The target is UPF0102 protein SAMN06295998_103262 from Rhodobacterales, or possibly one domain of it: MTGEVSYLAGEAAEKSVARDYERRGYRVARARWRGAGGEIDLILERDGMVVFVEVKKSRSFTRAAMRISAAQQQRIFDAAETYLGSCPNGAMTDCRVDVALVDAFGRIEVIENAFGR

The starting binder is a nanobody (VHH): QLQLVESGGGLVQPGGSLRLSCEASGFTFSKNYFGWYRQAPGKQRELVAFIFRRGFPNYADSVKGRFTISRDNAKNTVYLQMNSLRPEDTAIYYCATWVPLNGDPDDVEEYWGKGTPVTVSS

The two are predicted to dock like this:
Amino acid sequence: MTGEVSYLAGEAAEKSVARDYERRGYRVARARWRGAGGEIDLILERDGMVVFVEVKKSRSFTRAAMRISAAQQQRIFDAAETYLGSCPNGAMTDCRVDVALVDAFGRIEVIENAFGR
Amino acid sequence: QLQLVESGGGLVQPGGSLRLSCEASGFTFSKNYFGWYRQAPGKQRELVAFIFRRGFPNYADSVKGRFTISRDNAKNTVYLQMNSLRPEDTAIYYCATWVPLNGDPDDVEEYWGKGTPVTVSS
Repeated sequence: MTGEVSYLAGEAAEKSVARDYERRGYRVARARWRGAGGEIDLILERDGMVVFVEVKKSRSFTRAAMRISAAQQQRIFDAAETYLGSCPNGAMTDCRVDVALVDAFGRIEVIENAFGR
Repeated sequence: QLQLVESGGGLVQPGGSLRLSCEASGFTFSKNYFGWYRQAPGKQRELVAFIFRRGFPNYADSVKGRFTISRDNAKNTVYLQMNSLRPEDTAIYYCATWVPLNGDPDDVEEYWGKGTPVTVSS
């Protein structure tokens, strides 16, 4: 029961973030996609740009809450590179990696190009 | 010894161009991701451009269309071609990469160059 509730709460946060991006003209290409380095929460596309999104539930929107460890960064980049290798534009594919924070009230804050900070 | 050395910075007028180089030594270059970052005085360091192992690029919105990142695996070098430079591009530019230590995916070390200064001013 606890694990099922936690899973459903996480999926709701990811769906909320996906809808936020869709309102900005992105489409969802993949959700919870597993690549060579691990799982990417959301992959969005708009006009040939690919955006990889890590969704984090957080009680606050501080800079510390936005941080991704160097190890997690590596895993996300490995998975993203696998995805990009299958894209029609190949090496010319424009991409971005974002962090989306979601609180208990469904508020969302997006930090574009969030890694290496 | 693992080392990143940036070069190519300098003073340039607005609208001008510069080409930065980051030479990597001691790395298995083709297995590394590389990023260019910049830091202006009193500001936080920010990502400028990032390049994956297979050459896929990523750009900050502020430089998209003006800057081009590339890599030459034969020369162990990452480049940043900066065109249409603006005064707000003035910063110290750093090259960075990330390496798992002893094969441990939870123990990743960051490597940074010493930086190369870029000044865009008349």

The site centers on a helical stretch of the target from Ala70 to Gly85, where nonpolar Phe77 and Leu84 lie among charged Arg75, Asp78 and Glu81. It extends to a strand around Cys95 and a loop from Asn113 to Arg117. Both chains are numbered sequentially, without an antibody numbering scheme.

All structures and outcomes here are computed, and none has been tested in the laboratory. Each trial makes substitutions in the best binder so far, called the parent, and is compared with it.

What does aspartate do in place of Phe50, a CDR2 residue that rests against target Phe77?

Prediction: Binding is much weaker, and the variant has no reliable placement on the target. Trading an aromatic partner for a charge beside a nonpolar ring is probably costly. Phe50 stays.

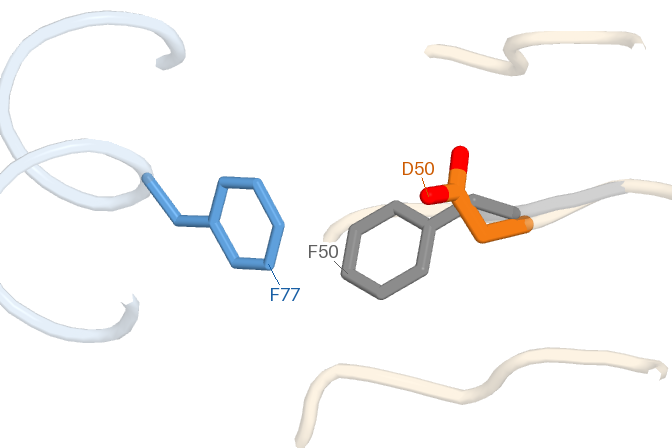
Aspartate (orange) in place of Phe50 (gray), overlaid on the parent's pose, with target Phe77 (blue). Here and below, any dashes link polar atoms that lie close in one sampled model; some don't hold up in repeat predictions, and the text doesn't count them.

How does serine fare in place of Asn58, which in CDR2 touches target Cys95 and hydrogen-bonds to target Asn113?

Prediction: Stronger binding is expected, and this variant becomes the parent. Ser58 still touches Cys95 and now hydrogen-bonds to its backbone instead of to Asn113, while binder Gln44 gains contact with target Arg63. The shorter side chain may fit better against the strand.

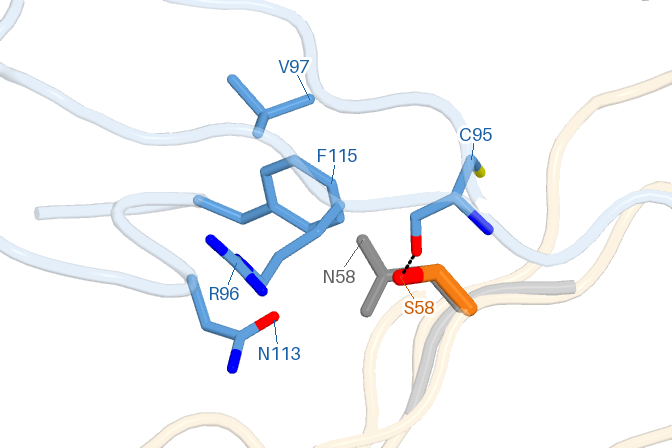
Serine in place of Asn58, with target Cys95, Arg96 and Asn113.

What about phenylalanine in place of Tyr33? This CDR1 tyrosine lies against target Gln74, Phe77 and Asp78, and hydrogen-bonds to Asp78's side chain and backbone.

Prediction: Modelled binding is about the same, so the parent is kept. Phe33 retains Gln74 and Phe77 but loses Asp78, while binder Arg53 and Val108 add packing against target Glu81 and Gln74, respectively. The hydroxyl seems to bring little net benefit, perhaps because its bonds merely replace bonds to water.

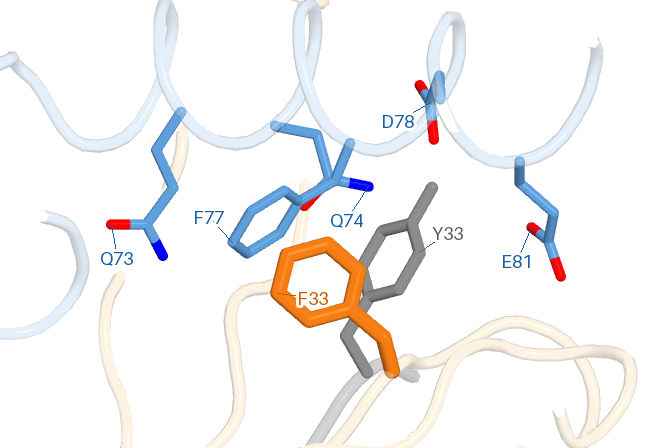
Phenylalanine in place of Tyr33, with target Gln74, Phe77 and Asp78.

What if phenylalanine in place of Tyr33 comes with threonine in place of Pro57 and histidine in place of Pro100? Tyr33 has the contacts just described, Pro57 in CDR2 grazes target Ala91, Thr93 and Cys95, and Pro100 in CDR3 leans on target Gln74.

Prediction: The combination gives stronger computed binding, and all three substitutions enter the parent. Phe33 contacts Gln74, Phe77 and Asp78, Thr57 brushes Thr93 and Cys95, and His100 skims Gln74 and Asp78. Binder Val108 also reaches Gln74. Since Phe33 alone made little difference, replacing one or both prolines may help the loops settle, but neither change is tested separately.

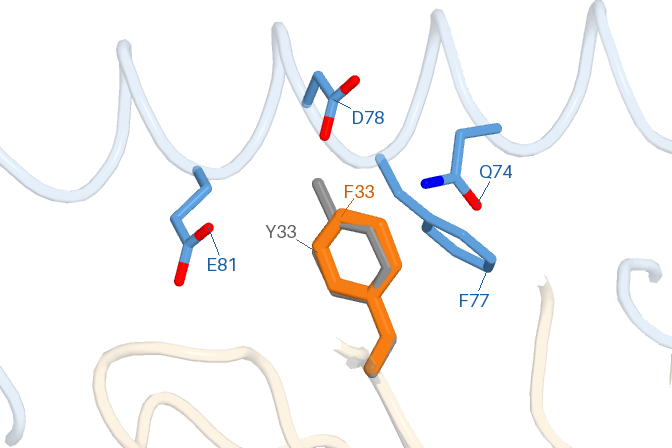
Phenylalanine in place of Tyr33, with target Gln74, Phe77, Asp78 and Glu81.

What follows from phenylalanine in place of Val108, a CDR3 residue nestled against target Ala70, Ala71 and Gln74?

Prediction: Binding comes out much weaker in the model, so valine remains. The ring touches the same target residues, and the contacts do not explain the loss.

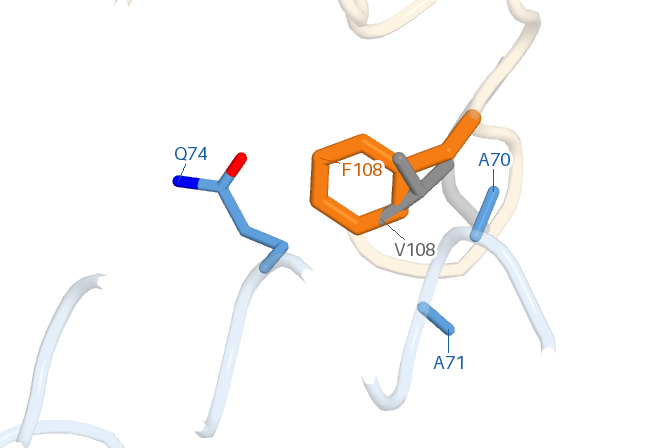
Phenylalanine in place of Val108, with target Ala70, Ala71 and Gln74.

How does CDR2 respond to leucine in place of Thr57, aspartate in place of Ser58 and glutamine in place of Tyr59? Ser58 bonds to the backbone of target Cys95, Thr57 lightly touches target Thr93 and Cys95, and Tyr59 grazes target Asn113.

Prediction: Expected binding is much weaker, no dependable complex emerges, and the parent stands. A charge at position 58 is a plausible cause, though this trial cannot separate the substitutions.

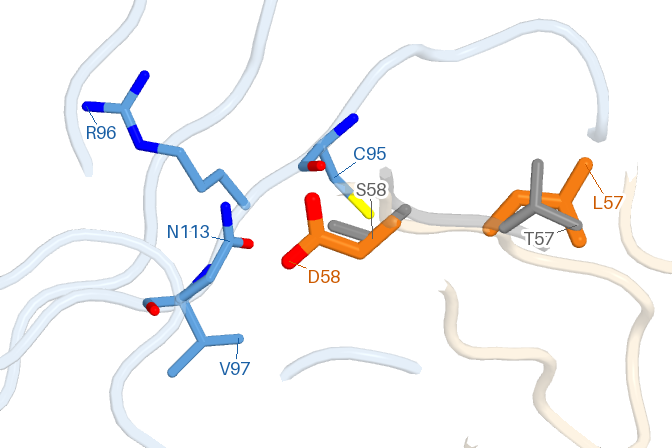
Aspartate in place of Ser58 and leucine in place of Thr57, overlaid on the parent's pose, with target Cys95 and Asn113.

What happens with tyrosine in place of Phe52, alanine in place of His100 and aspartate in place of Glu110? Phe52 in CDR2 sits among target Phe77, Ala80, Glu81 and Leu84. In CDR3, His100 skims target Gln74 and Asp78, and Glu110 just reaches target Arg117.

Prediction: The set is dropped, as computed binding is much weaker. Tyr52 keeps its neighbors except Ala80, Ala100 has no lasting contact, and Asp110 brushes target Ala70, which binder Trp98 now contacts too. A hydroxyl may fit poorly in the largely nonpolar patch around binder position 52, but the other substitutions could contribute.

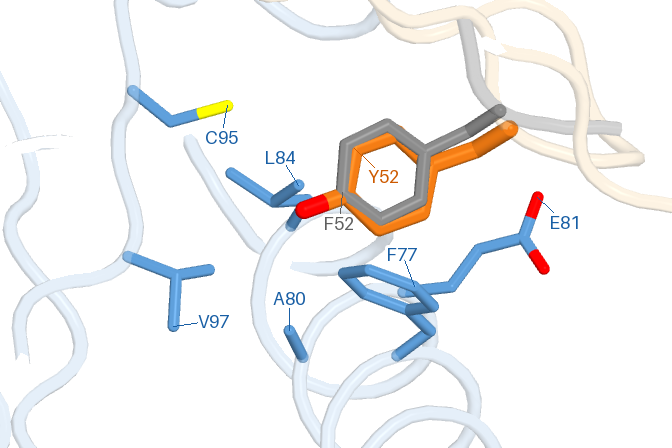
Tyrosine in place of Phe52, with target Phe77, Ala80, Glu81 and Leu84.

What is the effect of tryptophan in place of Asp106, the CDR3 residue that forms a salt bridge with target Arg75?

Prediction: Modelled binding is much weaker, and the binder's position becomes uncertain. Losing the charge pair, adding a bulky ring, or both could be responsible. Asp106 is retained.

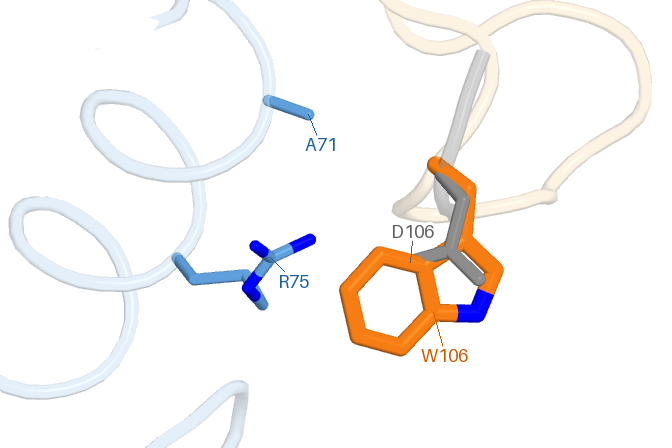
Tryptophan in place of Asp106, overlaid on the parent's pose, with target Ala71 and Arg75.

What comes of asparagine in place of Arg53, tyrosine in place of Arg54 and serine in place of Trp98? In CDR2, Arg53 forms salt bridges with target Asp78 and Glu81, Arg54 lies against Glu81, and both bond to Glu81 through their backbones. Trp98 in CDR3 rests on target Gln73 and Gln74.

Prediction: Much weaker binding is expected, with no trustworthy arrangement of the chains, so the parent continues. Removing positive charge opposite an acidic patch may hurt, as may losing the large ring.

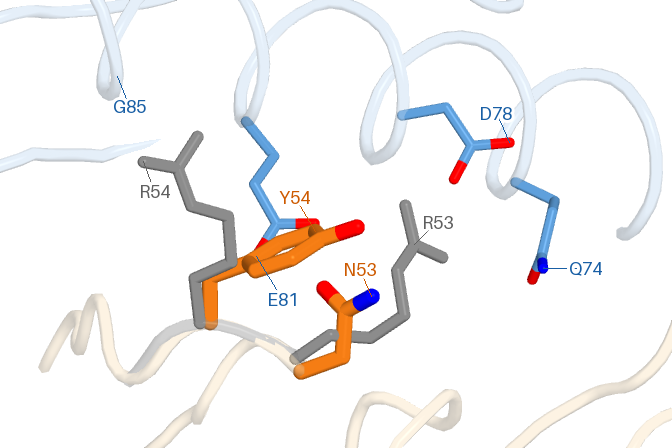
Asparagine in place of Arg53 and tyrosine in place of Arg54, overlaid on the parent's pose, with target Asp78 and Glu81.

How does arginine do in place of Phe56, whose CDR2 ring covers target Glu81, Leu84, Gly85, Gly90 and Ala91?

Prediction: Computed binding is much weaker, and the variant cannot be placed reliably. Despite the nearby Glu81, this end of the helix appears to suit a flat nonpolar ring better than a flexible, charged chain. Phe56 stays.

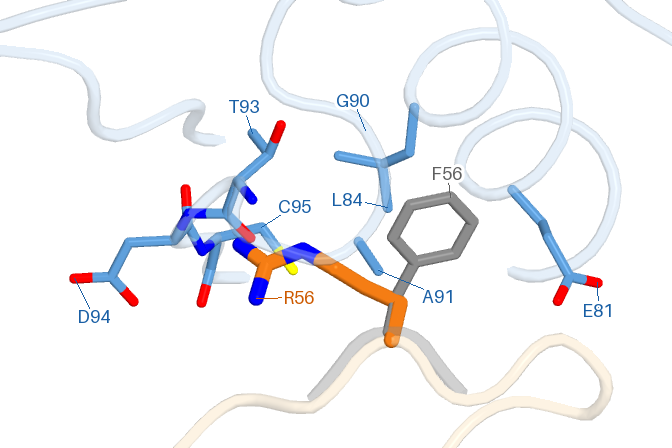
Arginine in place of Phe56, overlaid on the parent's pose, with target Glu81, Leu84 and Ala91.

What about tyrosine in place of Arg53, lysine in place of Arg54 and phenylalanine in place of Val108? Between them the arginines engage target Asp78 and Glu81, while the valine meets target Ala70, Ala71 and Gln74.

Prediction: Binding is modelled as much weaker, with no clear docking position, and nothing is carried forward. Tyrosine cannot reproduce the salt bridges of Arg53, but Phe108 was harmful alone, so the arginines' share is unknown.

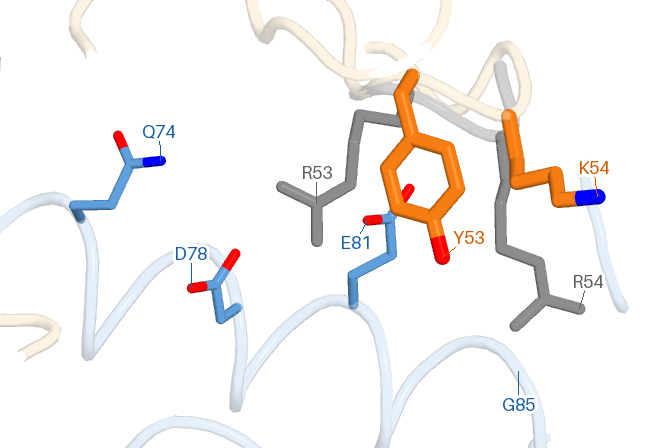
Tyrosine in place of Arg53 and lysine in place of Arg54, overlaid on the parent's pose, with target Asp78 and Glu81.

What does leucine do in place of Phe52, the ring among target Phe77, Ala80, Glu81 and Leu84?

Prediction: Leucine gives much weaker expected binding and is set aside. It keeps Phe77 and Glu81 but loses Ala80 and Leu84, although binder Phe50 gains target Cys95. Being nonpolar seems insufficient here without the ring's reach and shape.

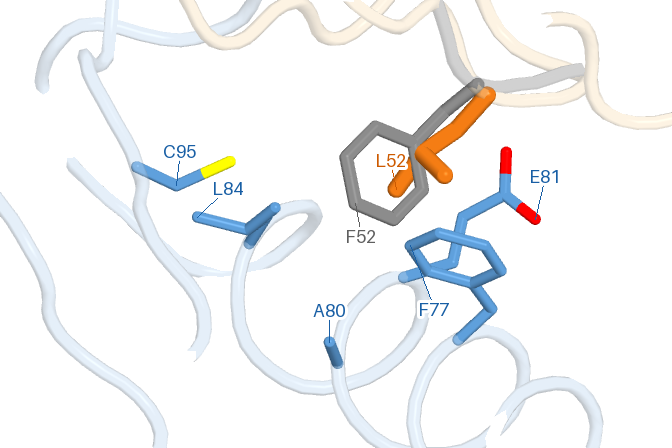
Leucine in place of Phe52, with target Phe77, Ala80, Glu81 and Leu84.

How do tyrosine in place of Arg54, arginine in place of Phe56 and proline in place of Val108 fare together? Arg54 engages target Glu81, Phe56 covers the patch around target Leu84, and Val108 meets target Ala70, Ala71 and Gln74.

Prediction: Together they give much weaker computed binding and no credible complex, leaving the parent unchanged. Arg56, damaging on its own, could be enough to explain this.

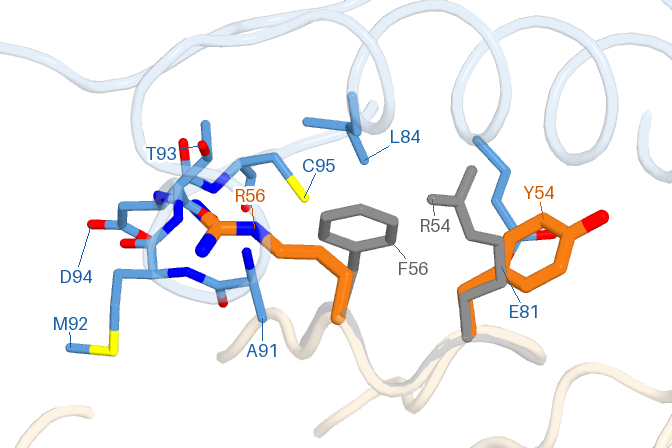
Arginine in place of Phe56 and tyrosine in place of Arg54, overlaid on the parent's pose, with target Glu81 and Leu84.

What if the only substitution is aspartate in place of Ser58, the hydrogen-bond partner of target Cys95's backbone?

Prediction: Modelled binding is much weaker, with no reliable placement, so serine stays. Since similarly sized asparagine was tolerated, charge is the likelier problem: a carboxylate is costly to strip of water and normally cannot donate a hydrogen bond. This could also account for the earlier combination containing Asp58.

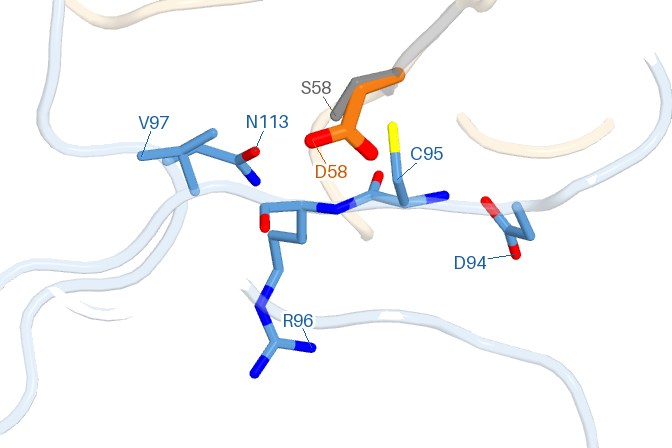
Aspartate in place of Ser58, overlaid on the parent's pose, with target Asp94, Cys95 and Asn113.

What happens with isoleucine in place of Glu110, which from CDR3 makes only glancing contact with target Arg117?

Prediction: Computed binding is much stronger, and this variant becomes the parent. Ile110 settles against target Ala70. Binder Trp98 also gains Ala70 and a hydrogen bond to target Gln73, and binder Phe52 reaches target Cys95. Meanwhile, binder Phe33 loses target Asp78, and binder Phe56 loses target Gly90 and Ala91. Exchanging a little-used charge for nonpolar contact probably seats CDR3 better on the helix.

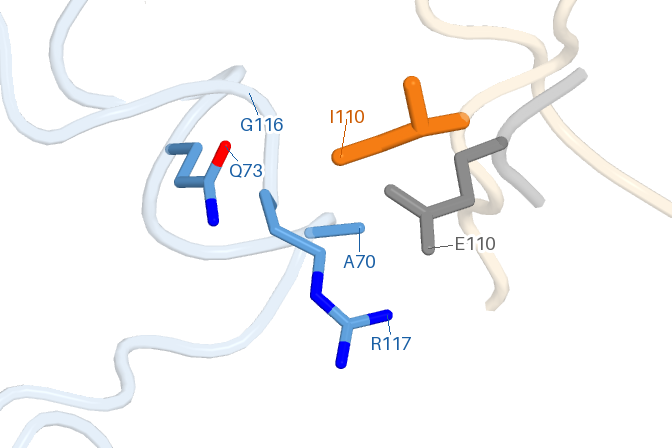
Isoleucine in place of Glu110, with target Ala70, Gln73 and Arg117.

What results from serine in place of Phe52, which now touches target Phe77, Ala80, Glu81, Leu84 and Cys95?

Prediction: Expected binding is much weaker, and no convincing complex forms in the model. A small polar side chain presumably leaves this broad patch uncovered, consistent with the loss seen for leucine. Phe52 is kept.

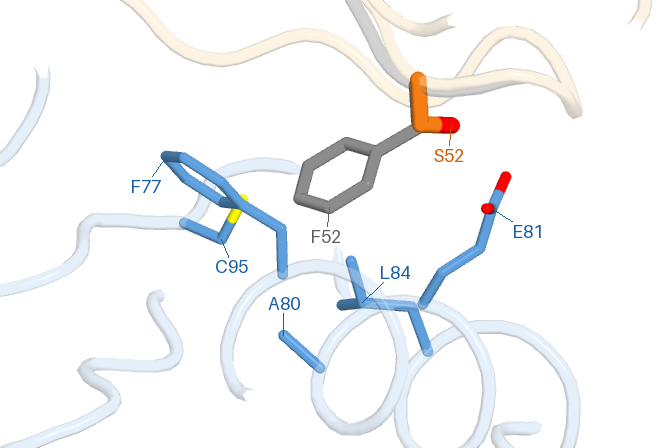
Serine in place of Phe52, overlaid on the parent's pose, with target Phe77, Leu84 and Cys95.

How does tryptophan fare in place of Phe33, which lies against target Gln74 and Phe77?

Prediction: Modelled binding is weaker, so phenylalanine remains. Trp33 keeps both contacts, adds target Asp78 and hydrogen-bonds to target Glu81. However, binder Trp98 loses its backbone hydrogen bond to Gln74 and its contact with target Gly116. The larger ring may gain locally while disturbing the fit of CDR3.

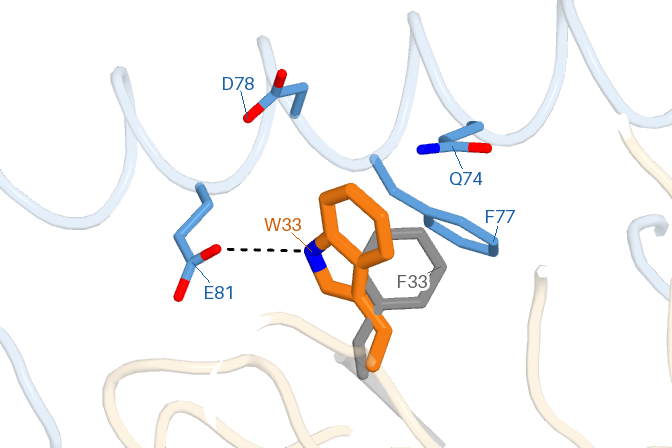
Tryptophan in place of Phe33, with target Gln74, Phe77, Asp78 and Glu81.

What does tyrosine do in place of Val108, still against target Ala70, Ala71 and Gln74?

Prediction: Computed binding is essentially unchanged, and the parent keeps valine. Tyr108 touches the same residues, while binder Trp98 loses its contacts with target Gln74 and Gly116. Size alone therefore seems unable to explain the earlier loss with phenylalanine. The hydroxyl or the newer parent's Ile110 might make the difference.

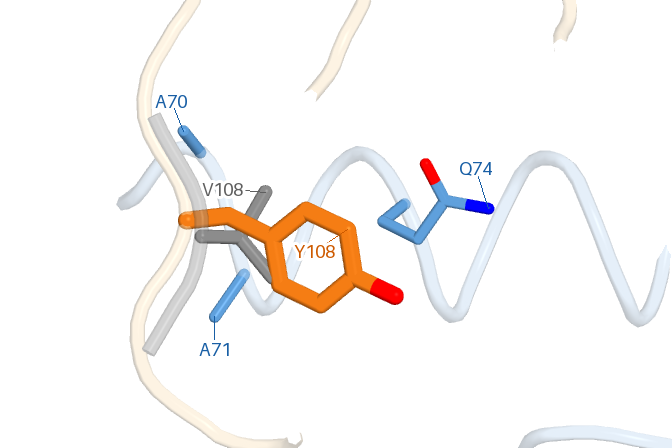
Tyrosine in place of Val108, with target Ala70, Ala71 and Gln74.

The best design overall carries Phe33, Thr57, Ser58, His100 and Ile110. Its interface is modelled with confidence, and its predicted binding is much stronger than that of the starting binder.

Its sequence is: QLQLVESGGGLVQPGGSLRLSCEASGFTFSKNFFGWYRQAPGKQRELVAFIFRRGFTSYADSVKGRFTISRDNAKNTVYLQMNSLRPEDTAIYYCATWVHLNGDPDDVEIYWGKGTPVTVSS

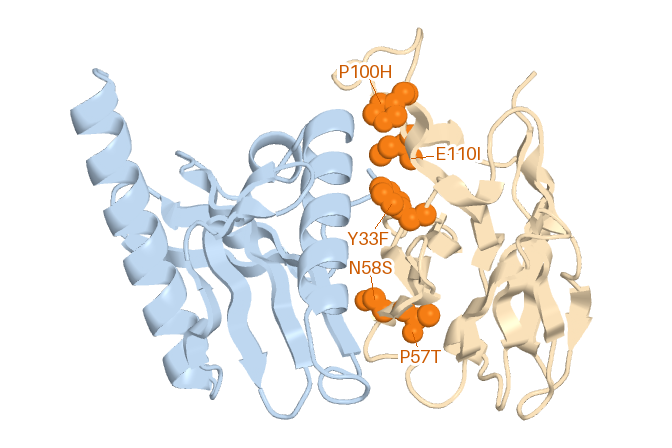
The whole final complex, with the target pale blue, the binder pale orange and the side chains that differ from the start as orange spheres.

The predictions favor a binder that covers the helix around target Phe77 and Leu84 with phenylalanines at positions 50, 52 and 56, supported by phenylalanine or tyrosine at 33. They favor a small, neutral hydrogen-bonding residue at 58, facing the backbone of target Cys95, and nonpolar isoleucine at 110, beside target Ala70. Valine suits binder position 108, where tyrosine is also tolerated alongside Ile110.

The favored design also pairs charges, with binder Asp106 opposite target Arg75 and binder Arg53 opposite target Asp78 and Glu81, while binder Trp98 spans the helix and target Gly116. The case for Arg53 and Trp98 is less direct, since neither is changed alone.

In the binder, the predictions argue against aspartate at 50 or 58, arginine at 56, smaller side chains at 52, tryptophan at 33 or 106, and phenylalanine at 108, at least alongside Glu110.